# Editing an antibody Fv against a DUF2577 domain-containing protein

The target is a DUF2577 domain-containing protein from Caproiciproducens.

Target sequence: MEDNPYVKIVQLVRNQADRQIPTLFRLGTVISPNPLKIDVSSTVQDEGALFKNAALGELESGDSVLLVTLDGDQHFIILCKVVGV

Starting Fv, numbered sequentially along each chain (H: is heavy, L: is light, and target residues have no prefix): VH: DVQLQESGPSLVKPSQTLSLTCSVTGDSITREAWSWIRKFPGNRLEYMGFVLQSGLAVYNPSLKSRISITRDTSKNQYYLDLNSVTTEDTATYYCANAKMEYWGQGTLVTVSA VL: DIVLTQSPATLSVTPGNSVSLSCRASQSISKYLHWYQQKSHESPRLLIKYTSKLESGIPSRFSGSGSGTDFTLSINSVETEDFGMYFCQQGYNDSFTFGGGTKLEIK

Co-folded model of the target and the binder:
């Protein structure tokens, strides 16, 4: 069987990215934790547009975060901090 | 390991623009935010600003009218431009990541006629 | 502007003794206080983040405490390699203010 399920999953993910299917996820960088300001795709979002995971730890300037967009980029939920590996 | 190295002139005349380069090796500059800090004679440190992963820069308000921080991702470098310098801008200039976990060696820039 | 005031400006100590360095903020910065060491002709070195989190590779004789407006860096049994400048820095907002520093020198 040359159809490896792992290979098929990877191919599916790549095909979806090639079709430019809109995603609800955004990456952002913390500008300031107090008051909270996040750069999301070169647009500064402030407390009026931001919600956060209640279990989210402290943020500091320069932190990278994963967000979910709401209402066509009107609001964002900060899900977690992310780091490079 | 990530390493940072400042380069640029050691002497700048008043009213000119101070331009410095930070060369980063060991990782891509697109993976985090990067900053400039300076240390004046008398051991006072001042955070000047940082450039985000997106390329957006955030500046110390006291410098906002004179400062520009930019980057060139193809060269893995980021830059400081400080306009209209005076002798009060004489300092050792450091590059560092925005969280200030790793620092360059620093470069002394003297502003003198 | 958040102002950080460090005291004393200079602290003389005999190696083997313990010391405490003070940093006071002009408003509450919660626990967003970081400590740096800078020896002569070297770059600053991050010691402690978030008041008390010791950075990797920093000797356990260093410790931090405090909250709100009053913060302390403690060095138990000072070694000769510890002499130099110590700076506090607030990460509470994006202005990243530093304290004026404390010089730790041999008595």
């Amino acid at each position: 069987m040359e159809d490896n399920p792992y290979v098929k999953i990877v191919q599916l993910v790549r095909n979806q990215a090639d079709r430019q299917i809109p995603t609800l996820f955004r990456l952002g960088t913390v500008i300031s934790p107090n008051p909270l300001k996040i750069d999301v795709s070169s647009t500064v979002q402030d407390e009026g547009a931001l919600f956060k995971n209640a279990a989210l730890g402290e943020l500091e300037s320069g932190d990278s975060v994963l967000l979910v967009t709401l209402d066509g980029d009107q609001h964002f939920i900060i899900l977690c901090k992310v780091v490079g590996v | 390991d990530v390493q940072l190295q400042e380069s640029g002139p050691s002497l700048v005349k008043p009213s000119q623009t101070l331009s410095l380069t930070c060369s980063v090796t060991g990782d891509s500059i697109t993976r985090e935010a990067w900053s400039w800090i300076r240390k004046f004679p008398g051991n006072r440190l001042e955070y000047m600003g940082f450039v985000l992963q997106s390329g957006l820069a955030v500046y110390n308000p006291s410098l906002k009218s004179r400062i520009s921080i930019t980057r060139d991702t193809s060269k893995n470098q980021y830059y400081l431009d400080l306009n209209s310098v005076t002798t009060e801008d004489t300092a050792t200039y450091y590059c560092a990541n925005a969280k200030m976990e790793y620092w360059g060696q620093g470069t002394l820039v003297t502003v003198s006629a | 502007d958040i102002v950080l005031t460090q005291s004393p400006a200079t602290l003389s100590v005999t190696p083997g003794n313990s010391v405490s360095l003070s940093c006071r903020a002009s408003q509450s910065i919660s626990k967003y206080l970081h400590w740096y060491q800078q020896k002569s002709h070297e770059s600053p070195r991050l010691l402690i983040k978030y008041t008390s989190k010791l950075e990797s590779g920093i000797p356990s004789r260093f410790s931090g405490s405090g909250s709100g407006t009053d913060f302390t860096l403690s060095i138990n049994s000072v070694e000769t390699e510890d002499f130099g400048m110590y700076f506090c820095q607030q990460g509470y907002n994006d202005s990243f203010t530093f304290g004026g520093g404390t010089k730790l020198e041999i008595k």

Every structure and outcome here is a model's prediction, and none comes from an experiment.

## Step 1: H:M100→L, L:K31→N and L:K53→R

L:K31 in CDR-L1 rests against E58, while H:M100 and L:K53 have no lasting target contact. Would you keep this variant or drop it?

Keep it; predicted binding improves, making this the best design so far. L:N31 hydrogen-bonds to E58, and L:R53 in CDR-L2 forms a salt bridge with it. L:Y50 shifts from E60 to E58, and H:L100 stays off the target. Better pairing with the E58 carboxylate probably helps, though no edit is tested alone.

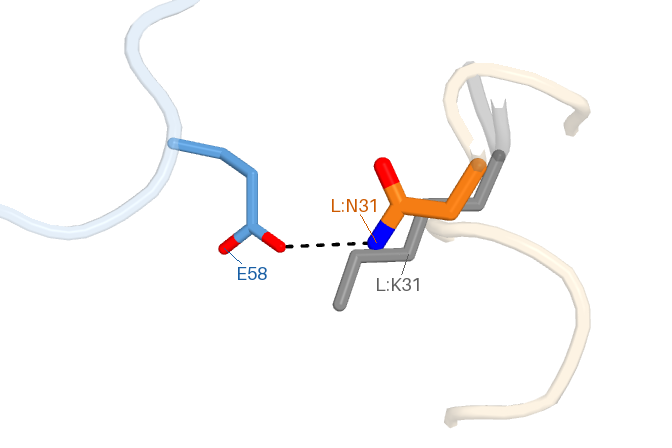
L:K31→N beside E58, with the old side chain gray, the new one orange and the target blue. The close-ups each come from a single predicted structure, whose polar contacts are dashed; the text counts only contacts that most of the models share.

## Step 2: L:D94→E and L:F96→K

In CDR-L3, L:D94 lies against S32 and L:F96 against S61. Should you expect these edits to boost binding?

No, expect little change, and neither is carried forward. The longer L:E94 adds contact with I31 and a salt bridge to K37, while L:K96 hydrogen-bonds to the S61 backbone. The cost of stripping water from these charges may offset the new bonds.

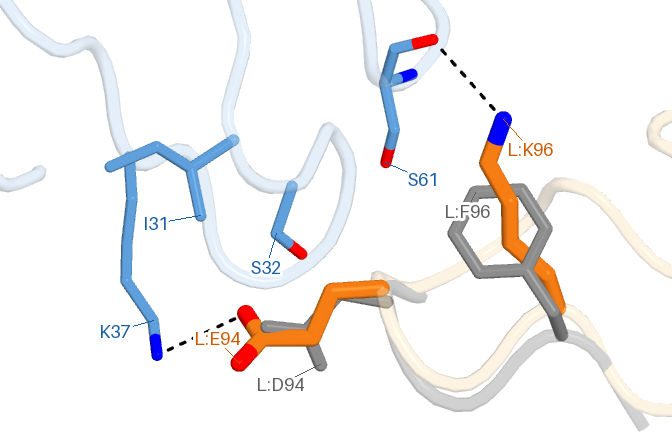
L:D94→E and L:F96→K with target residues I31, S32, K37 and S61.

## Step 3: H:I29→V, L:R53→K and L:F96→I

H:I29 sits off the interface, L:R53 pairs with E58, and L:F96 touches S61. Good idea or bad idea for binding?

Neither, really. Predicted binding holds steady, and the edits are set aside. L:K53 preserves the salt bridge, suggesting that either positive side chain can serve. L:I96 only grazes S61, so close contact there may matter little.

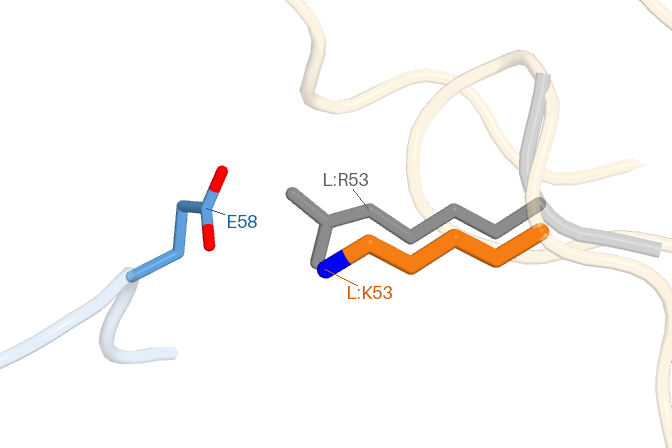
L:R53→K beside the target's E58.

## Step 4: H:F50→I and H:S54→Y

In CDR-H2, H:F50 leans on I31 and S61, and H:S54 hydrogen-bonds to D39. What is the predicted effect on binding?

Negative, so both edits are dropped. H:I50 loses steady contact, and H:Y54 gives up D39 to lie against L27 and G28. Losing the ring over hydrophobic I31, the small donor at D39, or both could explain the decline.

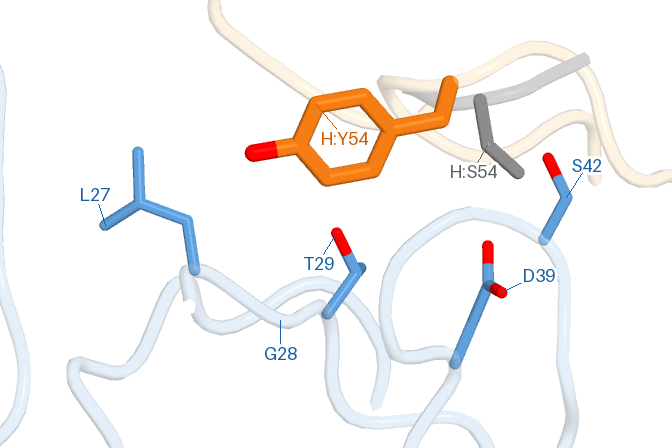
H:S54→Y with target residues L27, G28, T29, D39 and S42.

## Step 5: H:S54→N, L:Y50→M and L:G91→R

H:S54 bonds to D39, L:Y50 rests on E58, and L:G91 in CDR-L3 just brushes P33. Is this variant predicted to be the better binder?

No, it is predicted worse and is discarded. H:N54 keeps the D39 bond, L:M50 touches E58 and E60, and L:R91 only skims P33 and S61. L:R53 gains a salt bridge to E60, but H:Q53 loses its close fit with T29, as does H:K99 with E60 and D63. A bulky arginine in place of glycine may unsettle the interface, though the other edits could contribute.

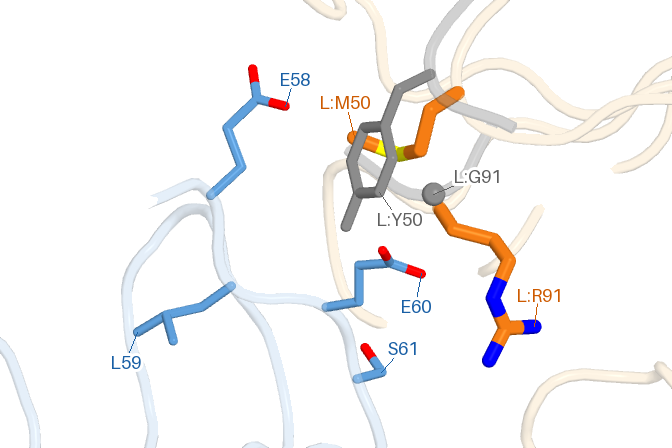
L:Y50→M and L:G91→R with target residues E58 through S61.

## Step 6: H:L52→H, H:L56→Y and L:Y92→D

In CDR-H2, H:L52 nestles against T29, I31 and D39, while H:L56 grazes I31, D39 and V44. L:Y92 in CDR-L3 lies against N34 and bonds to it through its backbone. What is your call: keep, cut or indifferent?

Cut; predicted binding worsens greatly. The Fv cannot be placed reliably, so there are no new contacts to read. Putting polar histidine beside I31 and removing the ring at N34 are both plausible causes, as is the added bulk at H:56.

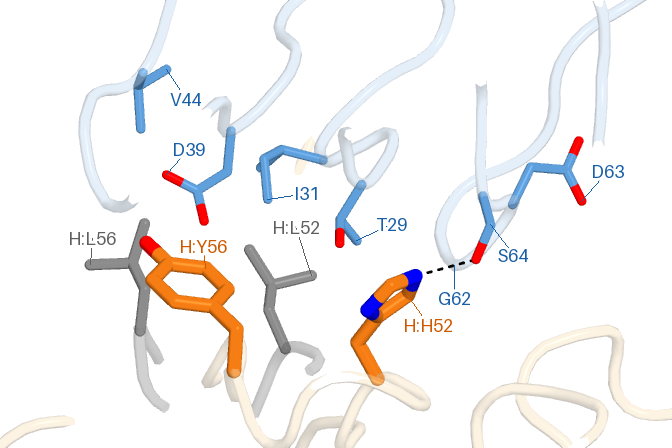
H:L52→H and H:L56→Y with target residues including T29, I31, D39 and V44.

## Step 7: H:Q53→S, L:R53→N and L:Y92→I

H:Q53 in CDR-H2 hydrogen-bonds to T29 and S64, L:R53 pairs with E58, and L:Y92 holds N34. Would you keep these edits or drop them?

Drop them; modelled binding suffers badly, and no dependable complex emerges. Serine has less reach, asparagine lacks the charge for E58, and branched isoleucine may fit N34 less well than a flat ring. Their shares of the loss cannot be separated.

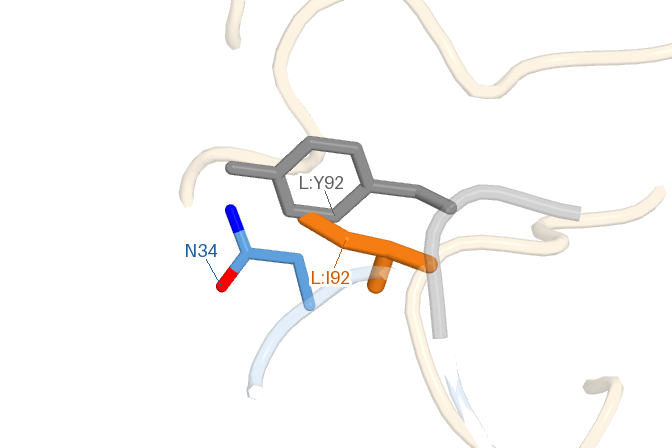
L:Y92→I beside the target's N34.

## Step 8: H:L56→Y, L:N31→I and L:N93→Y

L:N31 hydrogen-bonds to E58. H:L56 lightly touches I31, D39 and V44, and L:N93 skims S32, P33, N34 and S61. Should you expect a boost in binding?

No, expect a steep decline, so the edits are left behind. The prediction settles on no trustworthy arrangement. An isoleucine side chain cannot hydrogen-bond to E58, and the tyrosines may be too large for their sites, but no contacts are available to confirm this.

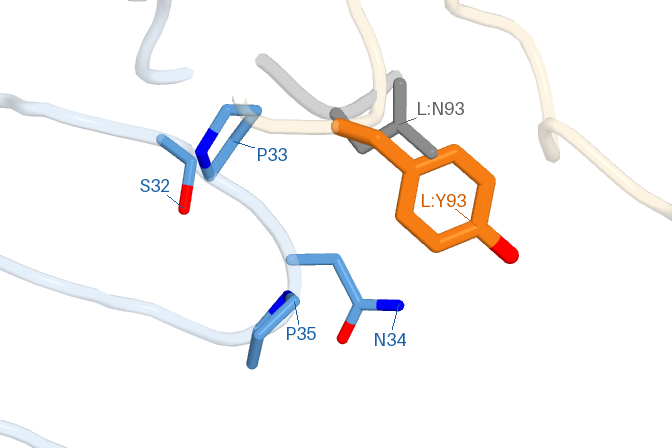
L:N93→Y with target residues S32 through P35.

## Step 9: H:Q53→P and H:V58→I

H:Q53 rests on T29 and hydrogen-bonds to it and S64. Further along CDR-H2, H:V58 touches I31. Is this pair a good idea or a bad one?

A good idea: predicted affinity rises, and this becomes the best design so far. H:P53 stays against T29 without the hydrogen bonds, and H:I58 stays on I31. The contacts alone do not explain the gain. Proline may stiffen the loop usefully, or isoleucine may cover I31 more fully.

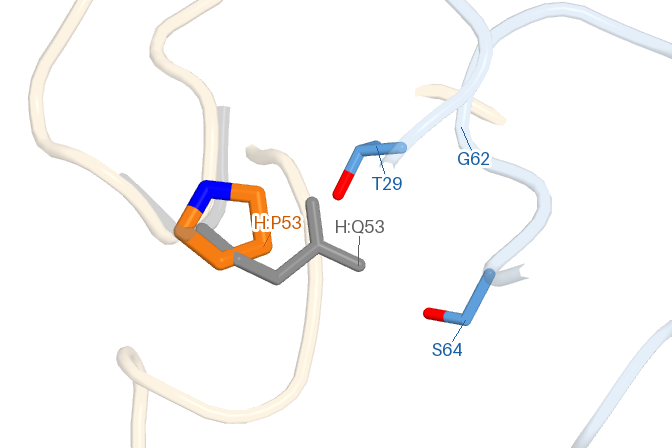
H:Q53→P with target residues T29, G62 and S64.

## Step 10: L:R53→K and L:Y92→E

L:R53 forms its salt bridge with E58, and L:Y92 lies along N34, bonded backbone to backbone. What is the expected effect on binding?

Negative, and strongly so. The variant has no reliable placement and is rejected. Because L:R53→K is tolerated in step 3, suspicion falls on L:Y92→E, which removes the ring and brings a negative charge toward an already acidic site.

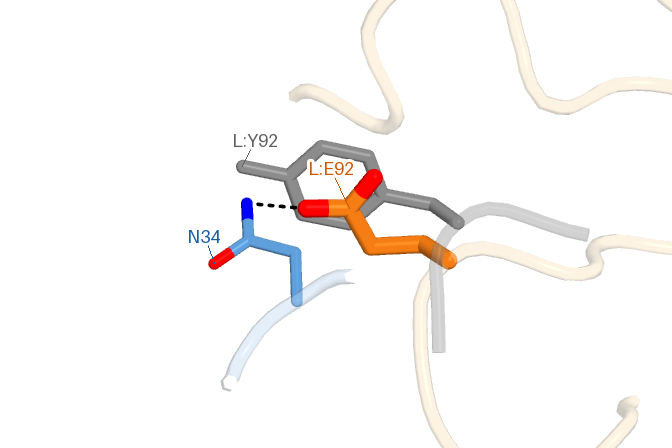
L:Y92→E beside the target's N34.

## Step 11: L:N93→T and L:D94→Q

L:N93 makes only glancing contact with S32, P33, N34 and S61, while L:D94 sits against S32. Is the edited Fv predicted to bind better?

Yes, it is predicted better and becomes the best design so far. L:T93 remains a light contact, and L:Q94 reaches I31 as well as S32. Elsewhere, L:H34 gains a hydrogen bond to E60 and the like-charged H:E101 is no longer close to E60, although L:Y92 loses its backbone-to-backbone bond. Extra reach and less charge repulsion may account for the gain.

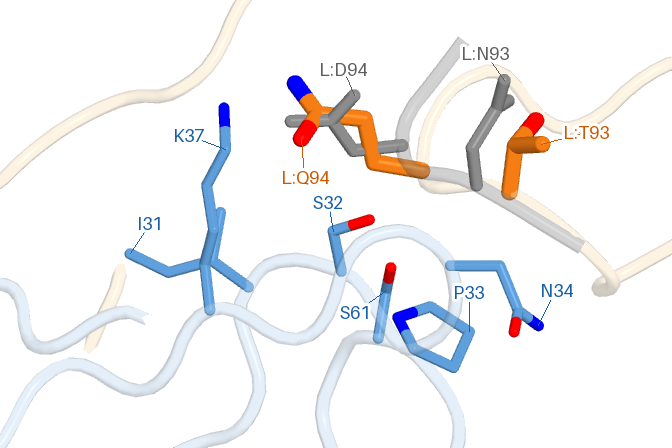
L:N93→T and L:D94→Q with target residues I31 through N34, K37 and S61.

## Step 12: H:R31→M, L:Y50→F and L:S95→P

H:R31 in CDR-H1 brushes S64, L:Y50 rests on E58, and L:S95 has no stable target contact. Keep, cut or indifferent?

Keep; computed binding improves, and all three edits join the best design so far. L:F50 spans E58 and E60, H:M31 still only brushes S64, and L:P95 stays off the target. H:K99 and L:Y32 close in on E60 as L:H34 lets go, and L:Y92 regains its backbone pairing with N34. The ring may sit better without its hydroxyl, or proline may brace CDR-L3.

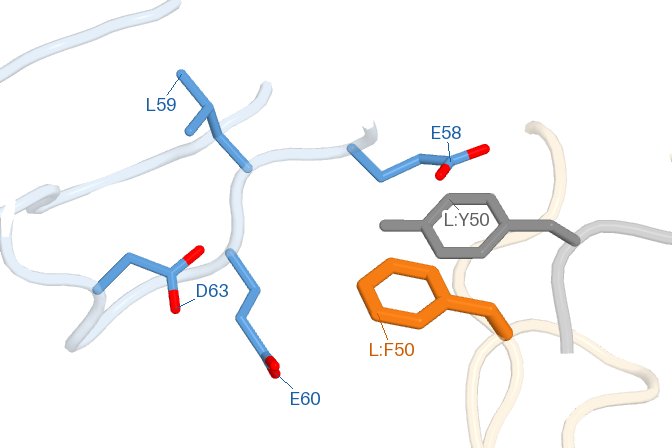
L:Y50→F with target residues E58, L59, E60 and D63.

## Step 13: L:F50→K and L:Y92→Q

L:F50 lies across E58 and E60, and L:Y92 rests on N34. Would you keep or drop a variant that replaces both?

Drop it; predicted binding suffers heavily. L:K50 forms a salt bridge with E58 and L:Q92 hydrogen-bonds to N34, but the backbone pairing there disappears. L:N31 also loses its snug fit with E58, as does L:Y32 with E58 and L59. Flexible polar side chains apparently cannot replace the shape that one or both rings supply.

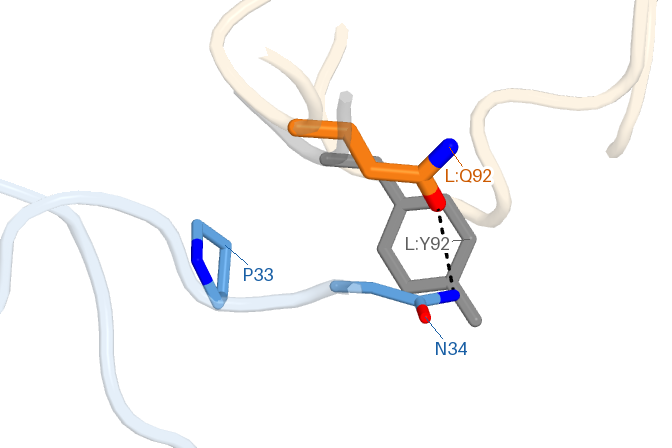
L:Y92→Q with target residues P33 and N34.

## Step 14: L:N31→S and L:F50→Y

L:N31 touches and hydrogen-bonds to E58, while L:F50 covers E58 and E60. Should you expect stronger binding?

No, expect a decline; the best design so far stands. L:Y50 keeps the ring's contacts, but L:S31 hardly reaches E58, and L:R53 loses its salt bridge. A weaker hold on E58 is the likely cause, despite a new hydrogen bond to it from L:Y32.

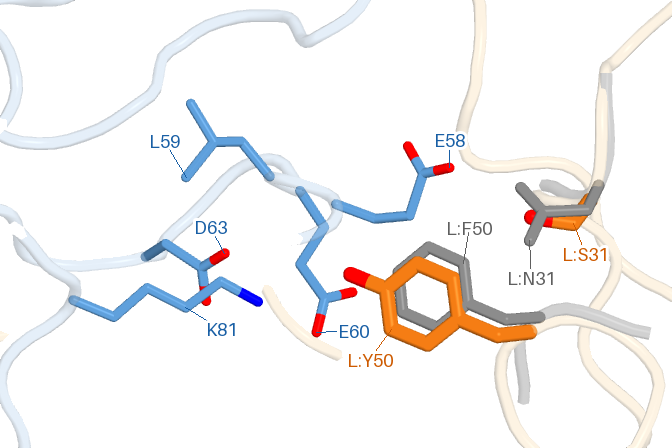
L:N31→S and L:F50→Y with target residues including E58, L59 and E60.

## Step 15: H:F50→Y, L:Y32→V and L:R53→W

L:Y32 in CDR-L1 contacts P33, E58, L59 and E60 and hydrogen-bonds to the L59 backbone. H:F50 touches I31, and L:R53 pairs with E58. Good idea or bad idea?

Bad idea; predicted binding drops sharply, and the edits are discarded. The Fv docks differently, with H:Y50 bonded to T43, L:V32 on I31, and L:W53 on T29 and G62. Losing the tyrosine's broad contact along with the salt bridge probably undermines the original fit.

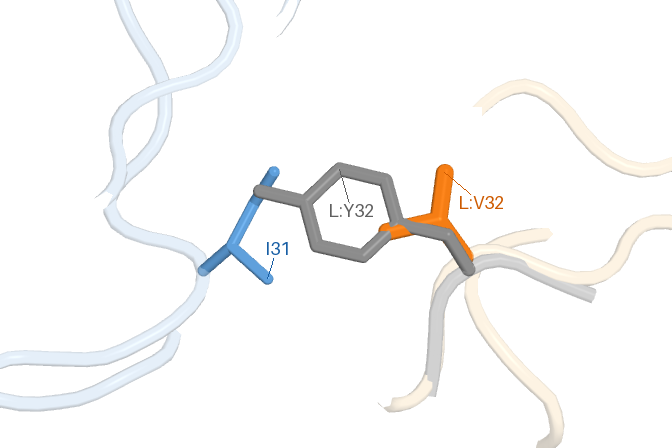
L:Y32→V beside the target's I31, with the old binder laid onto the new pose.

## Step 16: H:K99→T and L:R53→M

H:K99 in CDR-H3 lies along E60, G62 and D63 and forms a salt bridge with D63, as L:R53 does with E58. What is the predicted effect on binding?

Negative, by a wide margin, so neither edit stays. No credible docking remains. Both edits remove a positive charge facing an acidic residue, which probably explains the loss, though either could dominate.

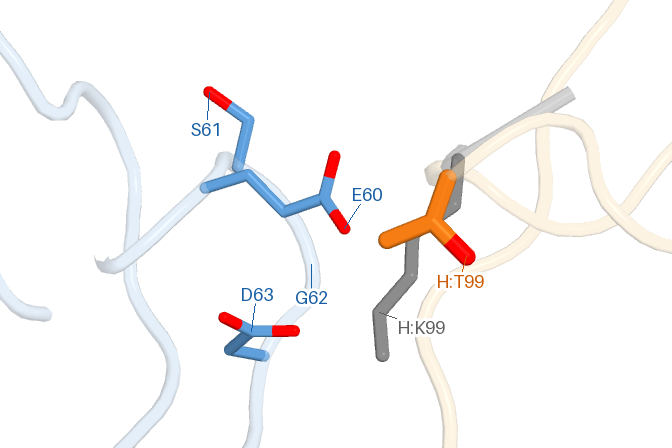
H:K99→T with target residues E60 through D63.

## The resulting design

The best design overall comes from step 12. It is predicted to bind far better than the starting Fv, with moderate confidence in its modelled interface.

Final sequence: VH: DVQLQESGPSLVKPSQTLSLTCSVTGDSITMEAWSWIRKFPGNRLEYMGFVLPSGLAIYNPSLKSRISITRDTSKNQYYLDLNSVTTEDTATYYCANAKLEYWGQGTLVTVSA VL: DIVLTQSPATLSVTPGNSVSLSCRASQSISNYLHWYQQKSHESPRLLIKFTSRLESGIPSRFSGSGSGTDFTLSINSVETEDFGMYFCQQGYTQPFTFGGGTKLEIK

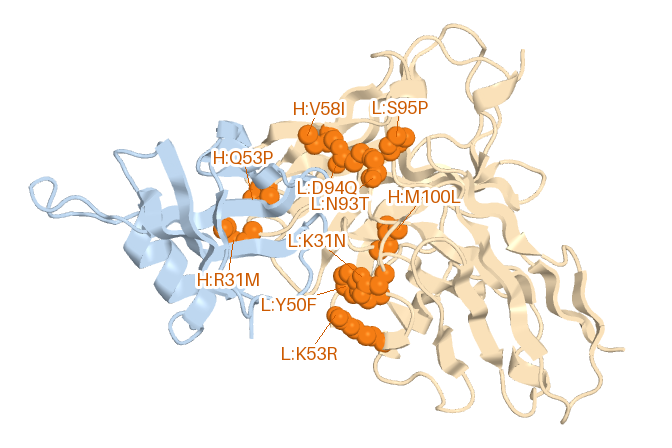
The final complex, with the target pale blue, the binder pale orange and side chains that differ from the start as orange spheres.

## What this target wants from a binder

At the acidic stretch from E58 to D63, the predictions favor positive charges and hydrogen-bond donors: H:K99 for D63, the framework's L:K49 for E60, and L:N31 with arginine or lysine at L:53 for E58. They also favor rings, with L:Y32 between P33 and L59, L:F50 across E58 and E60, and L:Y92 on N34.

Around T29 and I31, they favor the nonpolar H:F50, H:L52, H:P53 and H:I58, with the small H:S54 bonding to D39. Neutral L:T93, L:Q94 and L:P95 appear to suit CDR-L3, while L:96 seems tolerant of change.

Because the edits come in groups, advice on any one position is an inference. Still, every variant that replaces L:Y92 or puts tyrosine at H:56 is predicted to bind far worse, as is every one that removes the charge at L:53. The predictions also disfavor trading away the rings at H:50, L:32 and L:50, even when the replacement offers a new salt bridge or hydrogen bond.